The starting design is an antibody Fv that sits against a mostly helical, highly charged face of a YCII-related domain-containing protein from Pseudomonadota. All structures and outcomes here are computed, and none has been checked by experiment.

Target: MQFLALYTADSMGPPDAEHMKKMGALIDKQKKAGKLISTGGLKLRDKNGLRIRQKNGAATIENGGAAWAGATGWALLQAETREELVADVKEFLAVAGDGVSEVIEISDAPPEMKS

Starting design: VH: QVQLQQSGAELVKPGASVKLSCKASGYTFTNYLMYWVKQRPGQGLEWIGEIYPKDDDTNFNEKFKSKATLTVDKSSSTAYMQLSSLTSEDSAVYYCTRGTYFRYWGQGTLVTVSA VL: DIQMTQSPASLSVSVGETVTITCRASENIKGMVAWYQQKQGKSPQLLVYAADILKDGVPSRFSGSGSGTQYSLKINSLQSEDFGSYYCQHTWGLPLTFGGGTKLEIK

Predicted starting complex, target first:
């Protein structure tokens, strides 16, 4: 099973050098344990967010504002059970700090084209 | 199903070396760290070190850094641990294990060092 | 290095009793604790990981708890098959270290 995880910190502040070192070590560890496929940071949505809405065939663009606060990190995870996934996310939060990880299972790929 | 099959018991003399093996099956050998753990008779458990088979990267408990050498053979999905300059303190059961939480264990290899 | 101080070292109890084994870490390990059971002549087996998550197939009479530096494994309604040795381990960083163990003997 594969999952998308989005992390939002409870408090803002730059992490110190020790924190960044621990996060790098965690990423390496989880990749080498077959749990983490890929991960990255997200820029703040209030200054860097974009919504593109299609309605009646026409697209409109909405740039971010203060009300768009949200996740600052993402990860693509895999686990054999939900319990293992929960443990992997707990390990991440132990390093990342107090906050919320929203975890959503990824659907299987669409069926191949039928004849 | 993940299985770790370890080599048989060893009876060796002080000062000699021994090479223990751990054959893995049921998973992609190169994608997961392999760990080694020592247990002396009637005593607790000690983490010796770990190896990542994909690139041979290793980490060791400082206590074992000059005692143990970890290698892998990717073609046979086998991890090895060589113990050098054996003393009576090296008489123990040695386990290979896989997973961040040591979910999968080999059956152990007894090494007896006797004069 | 993080030291794991496990207590008690041994315990003699009757079937049906409730047992608590504790581990104290020398620093905050953020819930990164695993617990193992080892029966005589067998490999250790994972019981609990991430402080409070039971491995699949482990009976619900086992539970883990704790935070910061203090962690516990609890066995409710002890069964005869539960005797053996128990070990805690932190997974917070390297080196990985284990508690000294608790030998659980049936009275």
């Amino acid at each position: 099973m594969q999952f998308l995880a989005l992390y939002t910190a409870d408090s803002m502040g730059p992490p110190d050098a020790e924190h960044m070192k621990k996060m790098g070590a965690l990423i390496d560890k989880q990749k080498k344990a077959g749990k983490l496929i890929s991960t990255g940071g997200l820029k703040l949505r209030d200054k860097n967010g974009l919504r593109i809405r299609q309605k009646n065939g026409a697209a409109t663009i909405e740039n971010g504002g203060a009300a768009w606060a949200g996740a600052t990190g993402w990860a693509l995870l895999q686990a054999e059970t939900r319990e293992e996934l929960v443990a992997d996310v707990k390990e991440f939060l132990a390093v990342a700090g107090d906050g919320v990880s929203e975890v959503i299972e990824i659907s299987d790929a669409p069926p191949e084209m039928k004849s | 199903q993940v299985q770790l099959q370890q080599s048989g018991a060893e009876l060796v003399k002080p000062g000699a070396s021994v090479k223990l093996s751990c054959k893995a099956s049921g998973y992609t050998f190169t994608n997961y760290l392999m760990y080694w753990v020592k247990q002396r008779p009637g005593q607790g458990l000690e983490w010796i070190g770990e190896i990542y088979p994909k690139d041979d990267d290793t980490n060791f408990n400082e206590k074992f850094k000059s005692k143990a050498t970890l290698t892998v053979d990717k073609s046979s999905s086998t991890a090895y641990m060589q113990l050098s300059s054996l003393t009576s303190e090296d008489s123990a059961v040695y386990y290979c294990t896989r997973g961040t939480y040591f979910r999968y264990w080999g059956q152990g290899t007894l090494v007896t060092v006797s004069a | 290095d993080i030291q794991m101080t496990q207590s008690p070292a041994s315990l003699s109890v009757s079937v049906g009793e409730t047992v608590t084994i504790t581990c104290r870490a020398s620093e905050n390990i953020k819930g990164m604790v695993a617990w193992y059971q080892q029966k005589q002549g067998k490999s250790p087996q994972l019981l609990v990981y991430a402080a409070d998550i039971l491995k699949d197939g482990v009976p619900s009479r086992f539970s883990g708890s704790g935070s910061g530096t203090q962690y516990s494994l609890k066995i409710n309604s002890l069964q005869s098959e539960d005797f053996g040795s128990y070990y805690c381990q932190h997974t917070w960083g390297l080196p990985l270290t284990f508690g000294g163990g608790t030998k659980l003997e049936i009275k």

Numbering is sequential along each chain. Antibody residues are marked VH or VL, and unmarked residues belong to the target.

VH covers the end of one helix: VH L33 and VH Y52 rest against K32, which also forms a salt bridge with VH D57. CDR-H3 reaches across to a second helix, where VH R103 pairs with E84. VL lies along that helix from E83 to V95, with VL D52 pairing with K90. Each design is compared with the baseline, the best design so far.

## Design 1: three loops

The changes are VH T100G, VL K30F and VL T91D. VH T100 lies against K29 and hydrogen-bonds to K35, VL K30 touches A94, and VL T91 makes a backbone hydrogen bond to K29.

Computed binding goes down, so the baseline stays. No reliable pose emerges. Glycine cannot replace threonine's hydroxyl, which may matter, but the three effects cannot be separated.

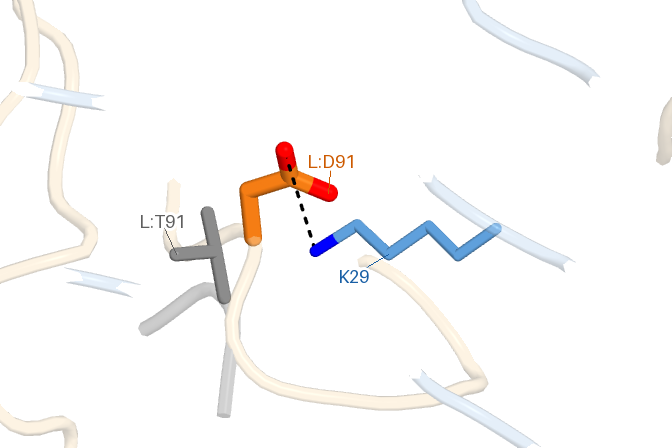
VL T91D beside K29, with the old side chain gray, the new one orange and target residues blue. Throughout, dashed lines are the polar contacts of just the one model drawn; the discussion ignores those that don't recur across predictions.

## Design 2: CDR-H1 and CDR-H3

VH N31Y alters a residue that grazes K31, K32 and G34, while VH T100I replaces the partner of K29 and K35.

The pair is predicted to impair binding severely and is dropped. The placement is uncertain. Isoleucine keeps threonine's branching but cannot hydrogen-bond through its side chain, and the larger tyrosine may also be hard to fit.

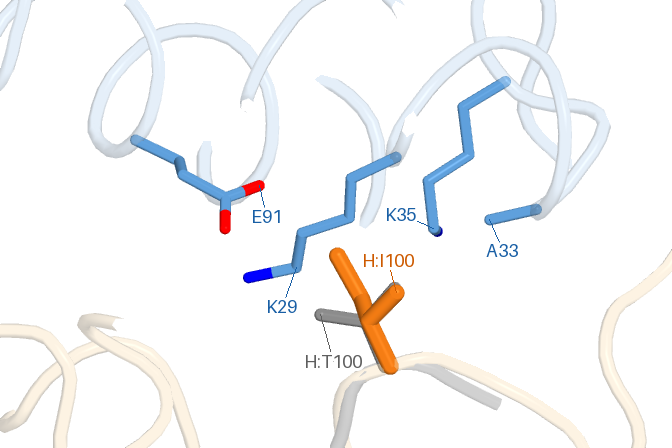
VH T100I with K29, A33, K35 and E91.

## Design 3: both CDR2 loops

This design combines VH Y52L, VL A50I and VL I53V. VH Y52 rests on K32. VL A50 touches A87 and K90, bonding to the latter through its backbone, and VL I53 covers E83, V86 and A87.

The calculation strongly disfavors the set, leaving the baseline in place. Without a trustworthy pose, crowding at VL 50 and lost aromatic contact with K32 are only possibilities.

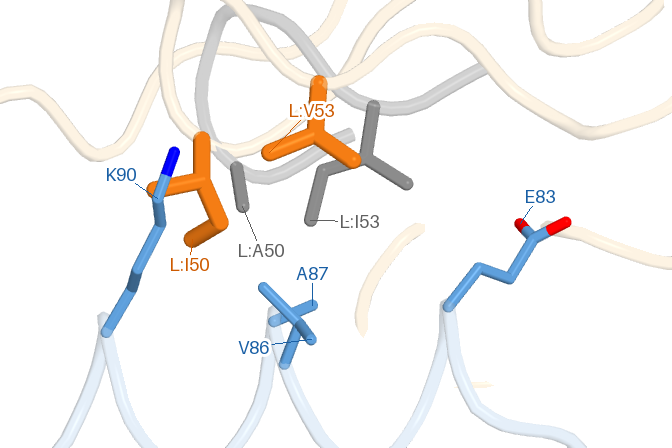
VL A50I and VL I53V beside E83, V86, A87 and K90.

## Design 4: longer charges and a serine

VH D57E lengthens the acid paired with K32, VL K30R alters the contact with A94, and VL I53S replaces the side chain over E83, V86 and A87.

Computed binding falls sharply, and nothing is kept. The model cannot place this Fv with confidence. Both charges are preserved, so shrinking a hydrophobic contact to serine is one plausible cause.

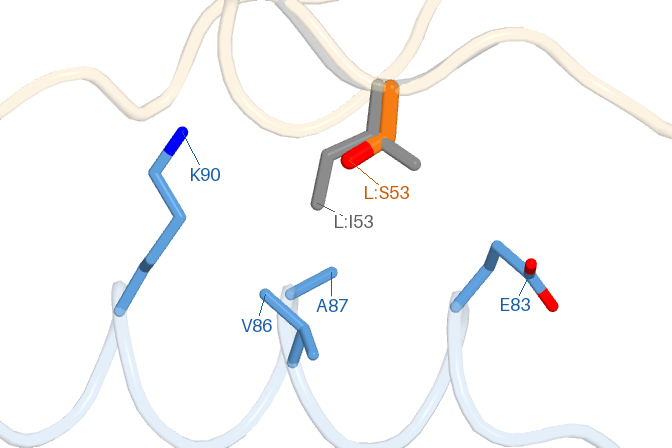
VL I53S overlaid on the baseline pose, with E83, V86, A87 and K90.

## Design 5: an asparagine and two glycines

Next come VH T100N, VH R103G and VL K30G. The old residues contact K29 and K35, E84, and A94, respectively.

Together they are predicted to be very harmful and are discarded. The pose is unresolved, but glycine cannot maintain the E84 salt bridge and may loosen both loops.

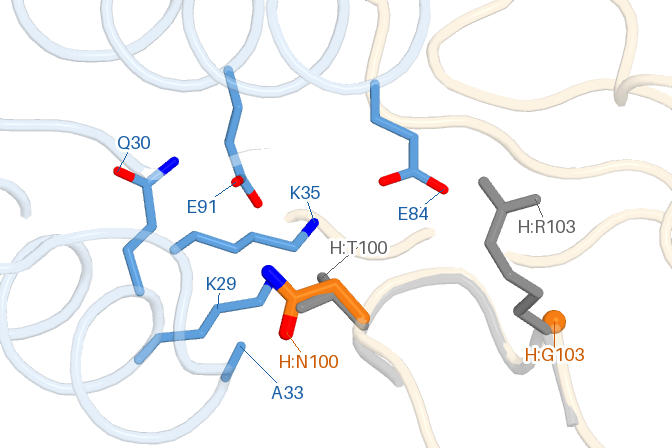
VH T100N and VH R103G near K29, K35 and E84.

## Design 6: along the second helix

VH R103A removes the partner of E84. With it come VL M32I, at a residue lying on K90 and E91, and VL T91N, at the backbone contact with K29.

The calculation disfavors this combination, and the baseline holds. New contacts cannot be read reliably, though the missing arginine is again a suspect.

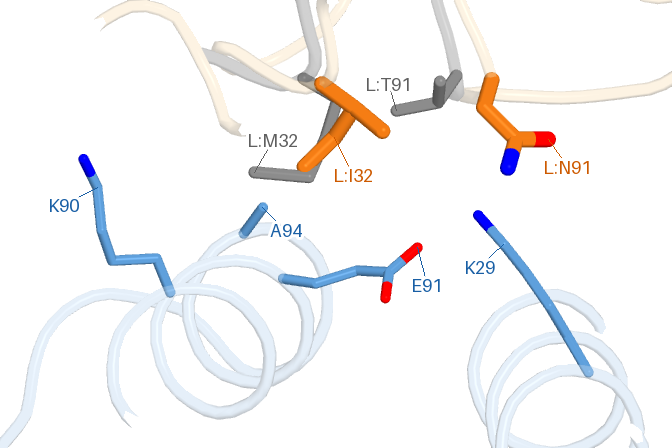
VL M32I and VL T91N with K29, K90, E91 and A94.

## Design 7: CDR-H2 and CDR-L3

VH D56G affects a residue with no steady target contact. VL W92F shrinks a ring that spans K22, A94 and V95.

A large drop in computed binding rules the pair out. No dependable pose is found. Phenylalanine may be too small to bridge the two helices, or glycine may unsettle CDR-H2.

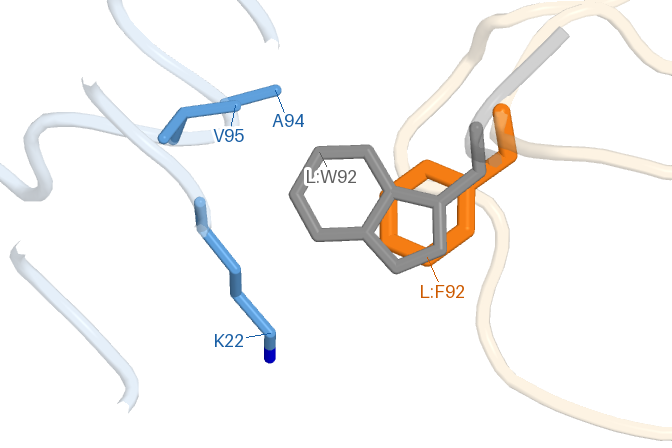
VL W92F beside K22, A94 and V95.

## Design 8: rearranging charges

VH D56G and VL G93D alter positions without steady target contacts, and VH R103A takes away the arginine at E84.

This set is predicted to impair binding and is not retained. Its pose is uncertain too. Every design lacking VH R103 has lost ground, which suggests that the salt bridge matters, although none isolates it.

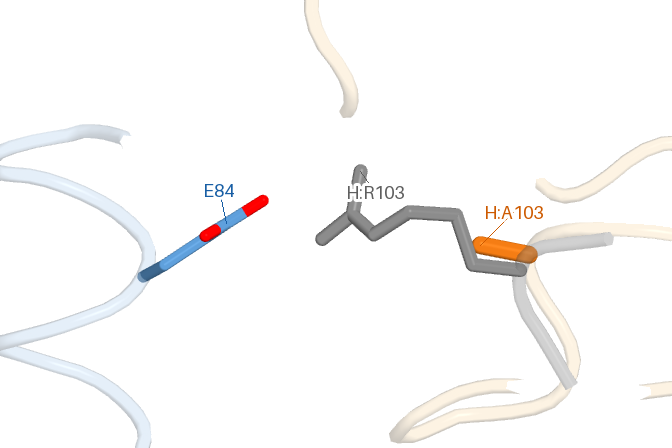
VH R103A next to E84.

## Design 9: one ring in CDR-H1

VH Y32H replaces a tyrosine resting against A33 and G34.

Computed binding goes up, and this becomes the baseline. Histidine stays against A33 and adds a hydrogen bond to its backbone. Helix ends often expose carbonyls, and the compact polar ring probably suits one here. The gain comes despite VH D57 now lying near the similarly charged D28.

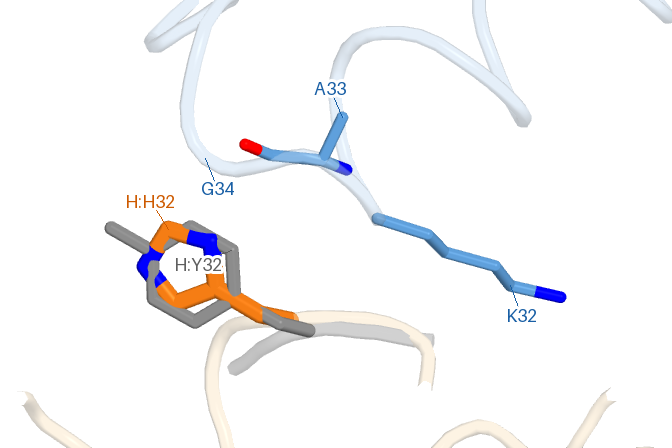
VH Y32H with K32, A33 and G34.

## Design 10: one ring in CDR-L1

VL M32F puts an aromatic ring in place of the methionine on K90 and E91.

The change is predicted to be harmful and is set aside. Phenylalanine touches L26, E91 and A94 but leaves K90, while VL W92 loses A94. VH Y101 gains a hydrogen bond to E91. The rigid ring may disturb its neighbors, but these mixed contacts do not clearly explain the loss.

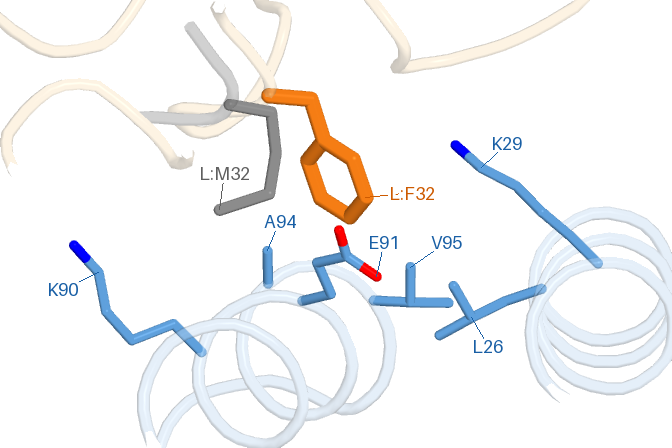
VL M32F among L26, K90, E91, A94 and V95.

## Design 11: three aromatic positions

VH H32Y reverts the residue bonded to A33, VH Y52N replaces the ring on K32, and VL W92F trims the one on K22, A94 and V95.

Computed binding drops steeply, so the baseline is unchanged. The pose is unreliable. The reversion presumably gives up the histidine's benefit, and both smaller side chains offer less contact surface.

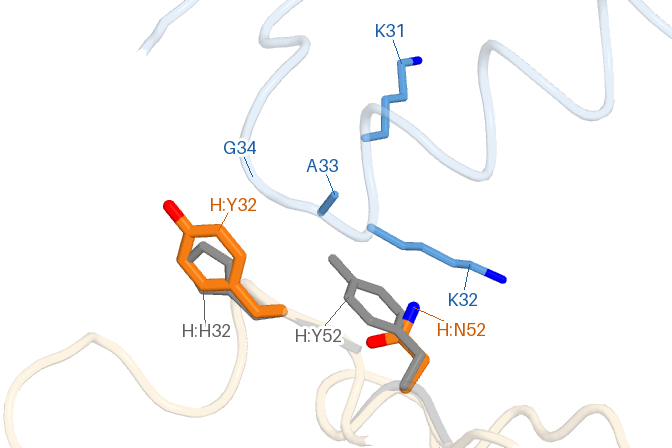
VH H32Y and VH Y52N overlaid on the baseline pose, near K31, K32, A33 and G34.

## Design 12: two larger rings

VH H32Y again replaces the partner of A33. VL A50W enlarges a residue that touches A87 and makes a backbone hydrogen bond to K90.

The pair is heavily disfavored by the calculation and goes no further. No convincing pose results. Since the starting design accommodates VH Y32, the tryptophan is the likelier cause: like isoleucine earlier, it may not fit so close to the helix.

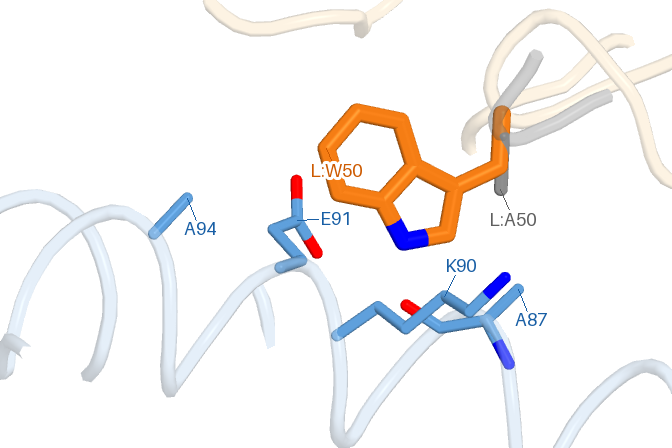
VL A50W beside A87, K90, E91 and A94.

## Design 13: around A87

The changes are VH Y101R, VL M32F and the framework change VL Y49M. VH Y101 touches A87, VL M32 lies on K90 and E91, and VL Y49 contacts E84 and A87.

They are predicted to improve binding greatly, and all three enter the baseline. VH R101 keeps A87 and forms salt bridges with D88 and E91, despite the nearby positive K35. VL M49 adds E83, and VL F32 meets L26, E91 and V95.

Elsewhere, VH R98, VH R103 and VH Y104 engage E80, and VH D57 is no longer close to D28, while VL K30 and VL W92 lose A94. Matching arginine to an acidic patch is an appealing explanation, but it is not isolated. VL M32F was disfavored alone, so it may depend on its new neighbors or simply be carried along.

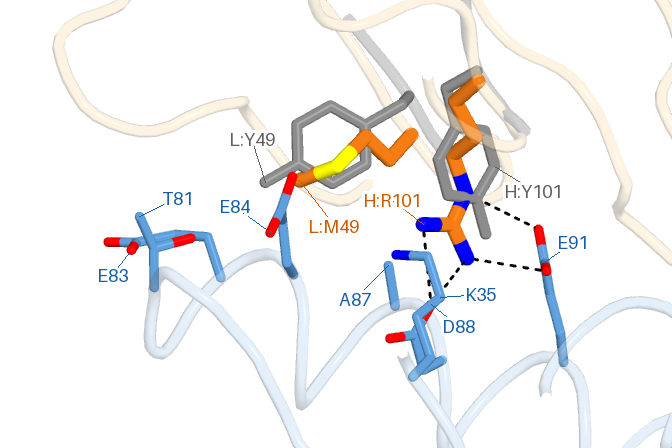
VH Y101R and VL Y49M with K35, E83, E84, A87, D88 and E91.

## Design 14: CDR-H1 and CDR-L2

VH L33I alters a residue that touches K32 and shares a backbone hydrogen bond with it. VL D52Y replaces the acid paired with K90, and VL I53V shortens the side chain over E83, V86, A87 and K90.

Computed binding goes down markedly, and the changes are dropped. VH I33 and VL V53 keep the same partners, whereas VL Y52 touches K90 without a salt bridge. That lost charge pair is the most likely cause.

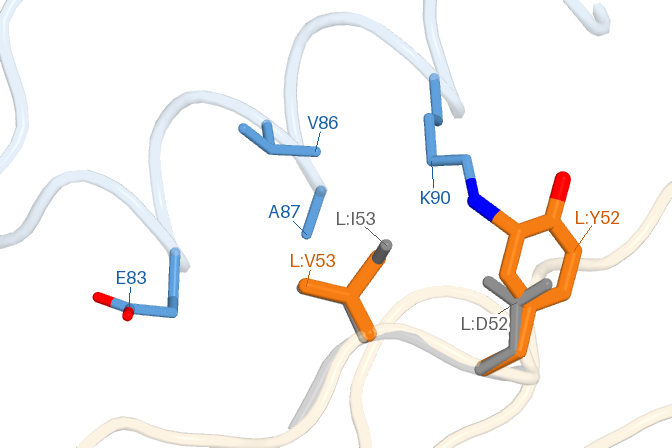
VL I53V and VL D52Y beside E83, V86, A87 and K90.

## Design 15: a leucine in CDR-L3

VL L96I swaps a residue with no steady target contact for its isomer.

It is predicted to be harmless but brings no clear gain, so the baseline keeps leucine. Isoleucine also stays clear of the target, which probably explains the indifference.

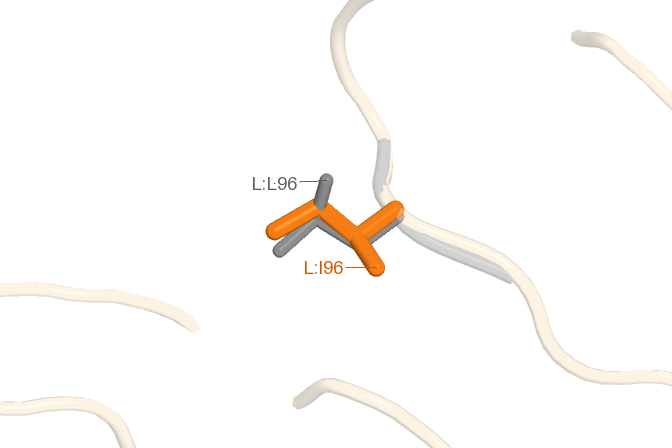
VL L96I, with no target residue close enough to draw.

## Design 16: two positions in CDR-L3

VL T91Y and VL G93D alter residues that, in this baseline, only brush E91 and K22, respectively.

The pair is predicted to be helpful and is kept. VL Y91 lies against E91 and hydrogen-bonds to it, while VL D93 still only skims K22. Tyrosine's reach and hydroxyl probably account for the gain, though aspartate may add a weak attraction to the lysine.

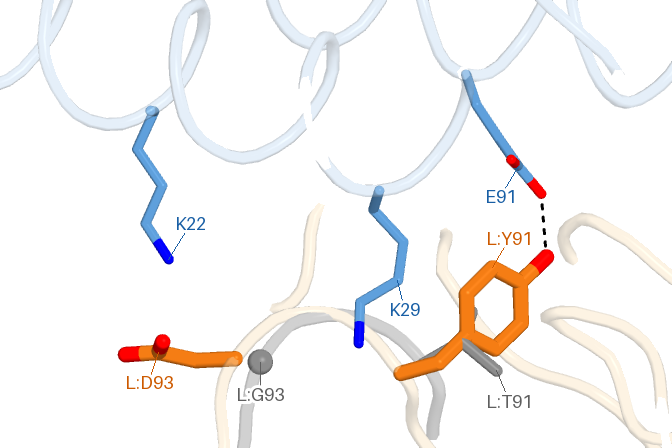
VL T91Y and VL G93D with K22, K29 and E91.

## What the predictions favor

Design 16 is the best overall, with a confidently modelled interface and far better computed binding than the start. It carries VH Y32H and Y101R, and VL M32F, Y49M, T91Y and G93D.

Final design: VH: QVQLQQSGAELVKPGASVKLSCKASGYTFTNHLMYWVKQRPGQGLEWIGEIYPKDDDTNFNEKFKSKATLTVDKSSSTAYMQLSSLTSEDSAVYYCTRGTRFRYWGQGTLVTVSA VL: DIQMTQSPASLSVSVGETVTITCRASENIKGFVAWYQQKQGKSPQLLVMAADILKDGVPSRFSGSGSGTQYSLKINSLQSEDFGSYYCQHYWDLPLTFGGGTKLEIK

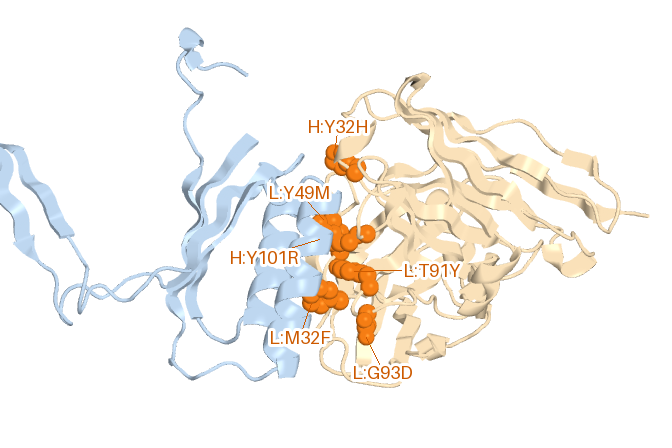
The final complex, with the target pale blue, the Fv pale orange and side chains that differ from the start as orange spheres.

The predictions favor matching this target's charges patch by patch. Its acids take arginines: VH R98 at E80, VH R103 at E84, and VH R101 at D88 and E91. Its lysines take acids: VH E50 at K29, VH D57 at K32, and VL D52 at K90.

Hydrogen bonds fill in between, from VH H32 to the A33 backbone, VH T100 to K35 and VL Y91 to E91. Aromatic and hydrophobic side chains supply the close fit, with VH Y52 on K32, VL W92 on K22 and V95, and VL M49 and VL I53 around A87.

The calculation suggests avoiding bulk at VL 50, smaller side chains at VH 52, VL 53 and VL 92, replacement of VH T100, and loss of the charges at VH 103 or VL 52. These cautions come from combined changes, so each is tentative.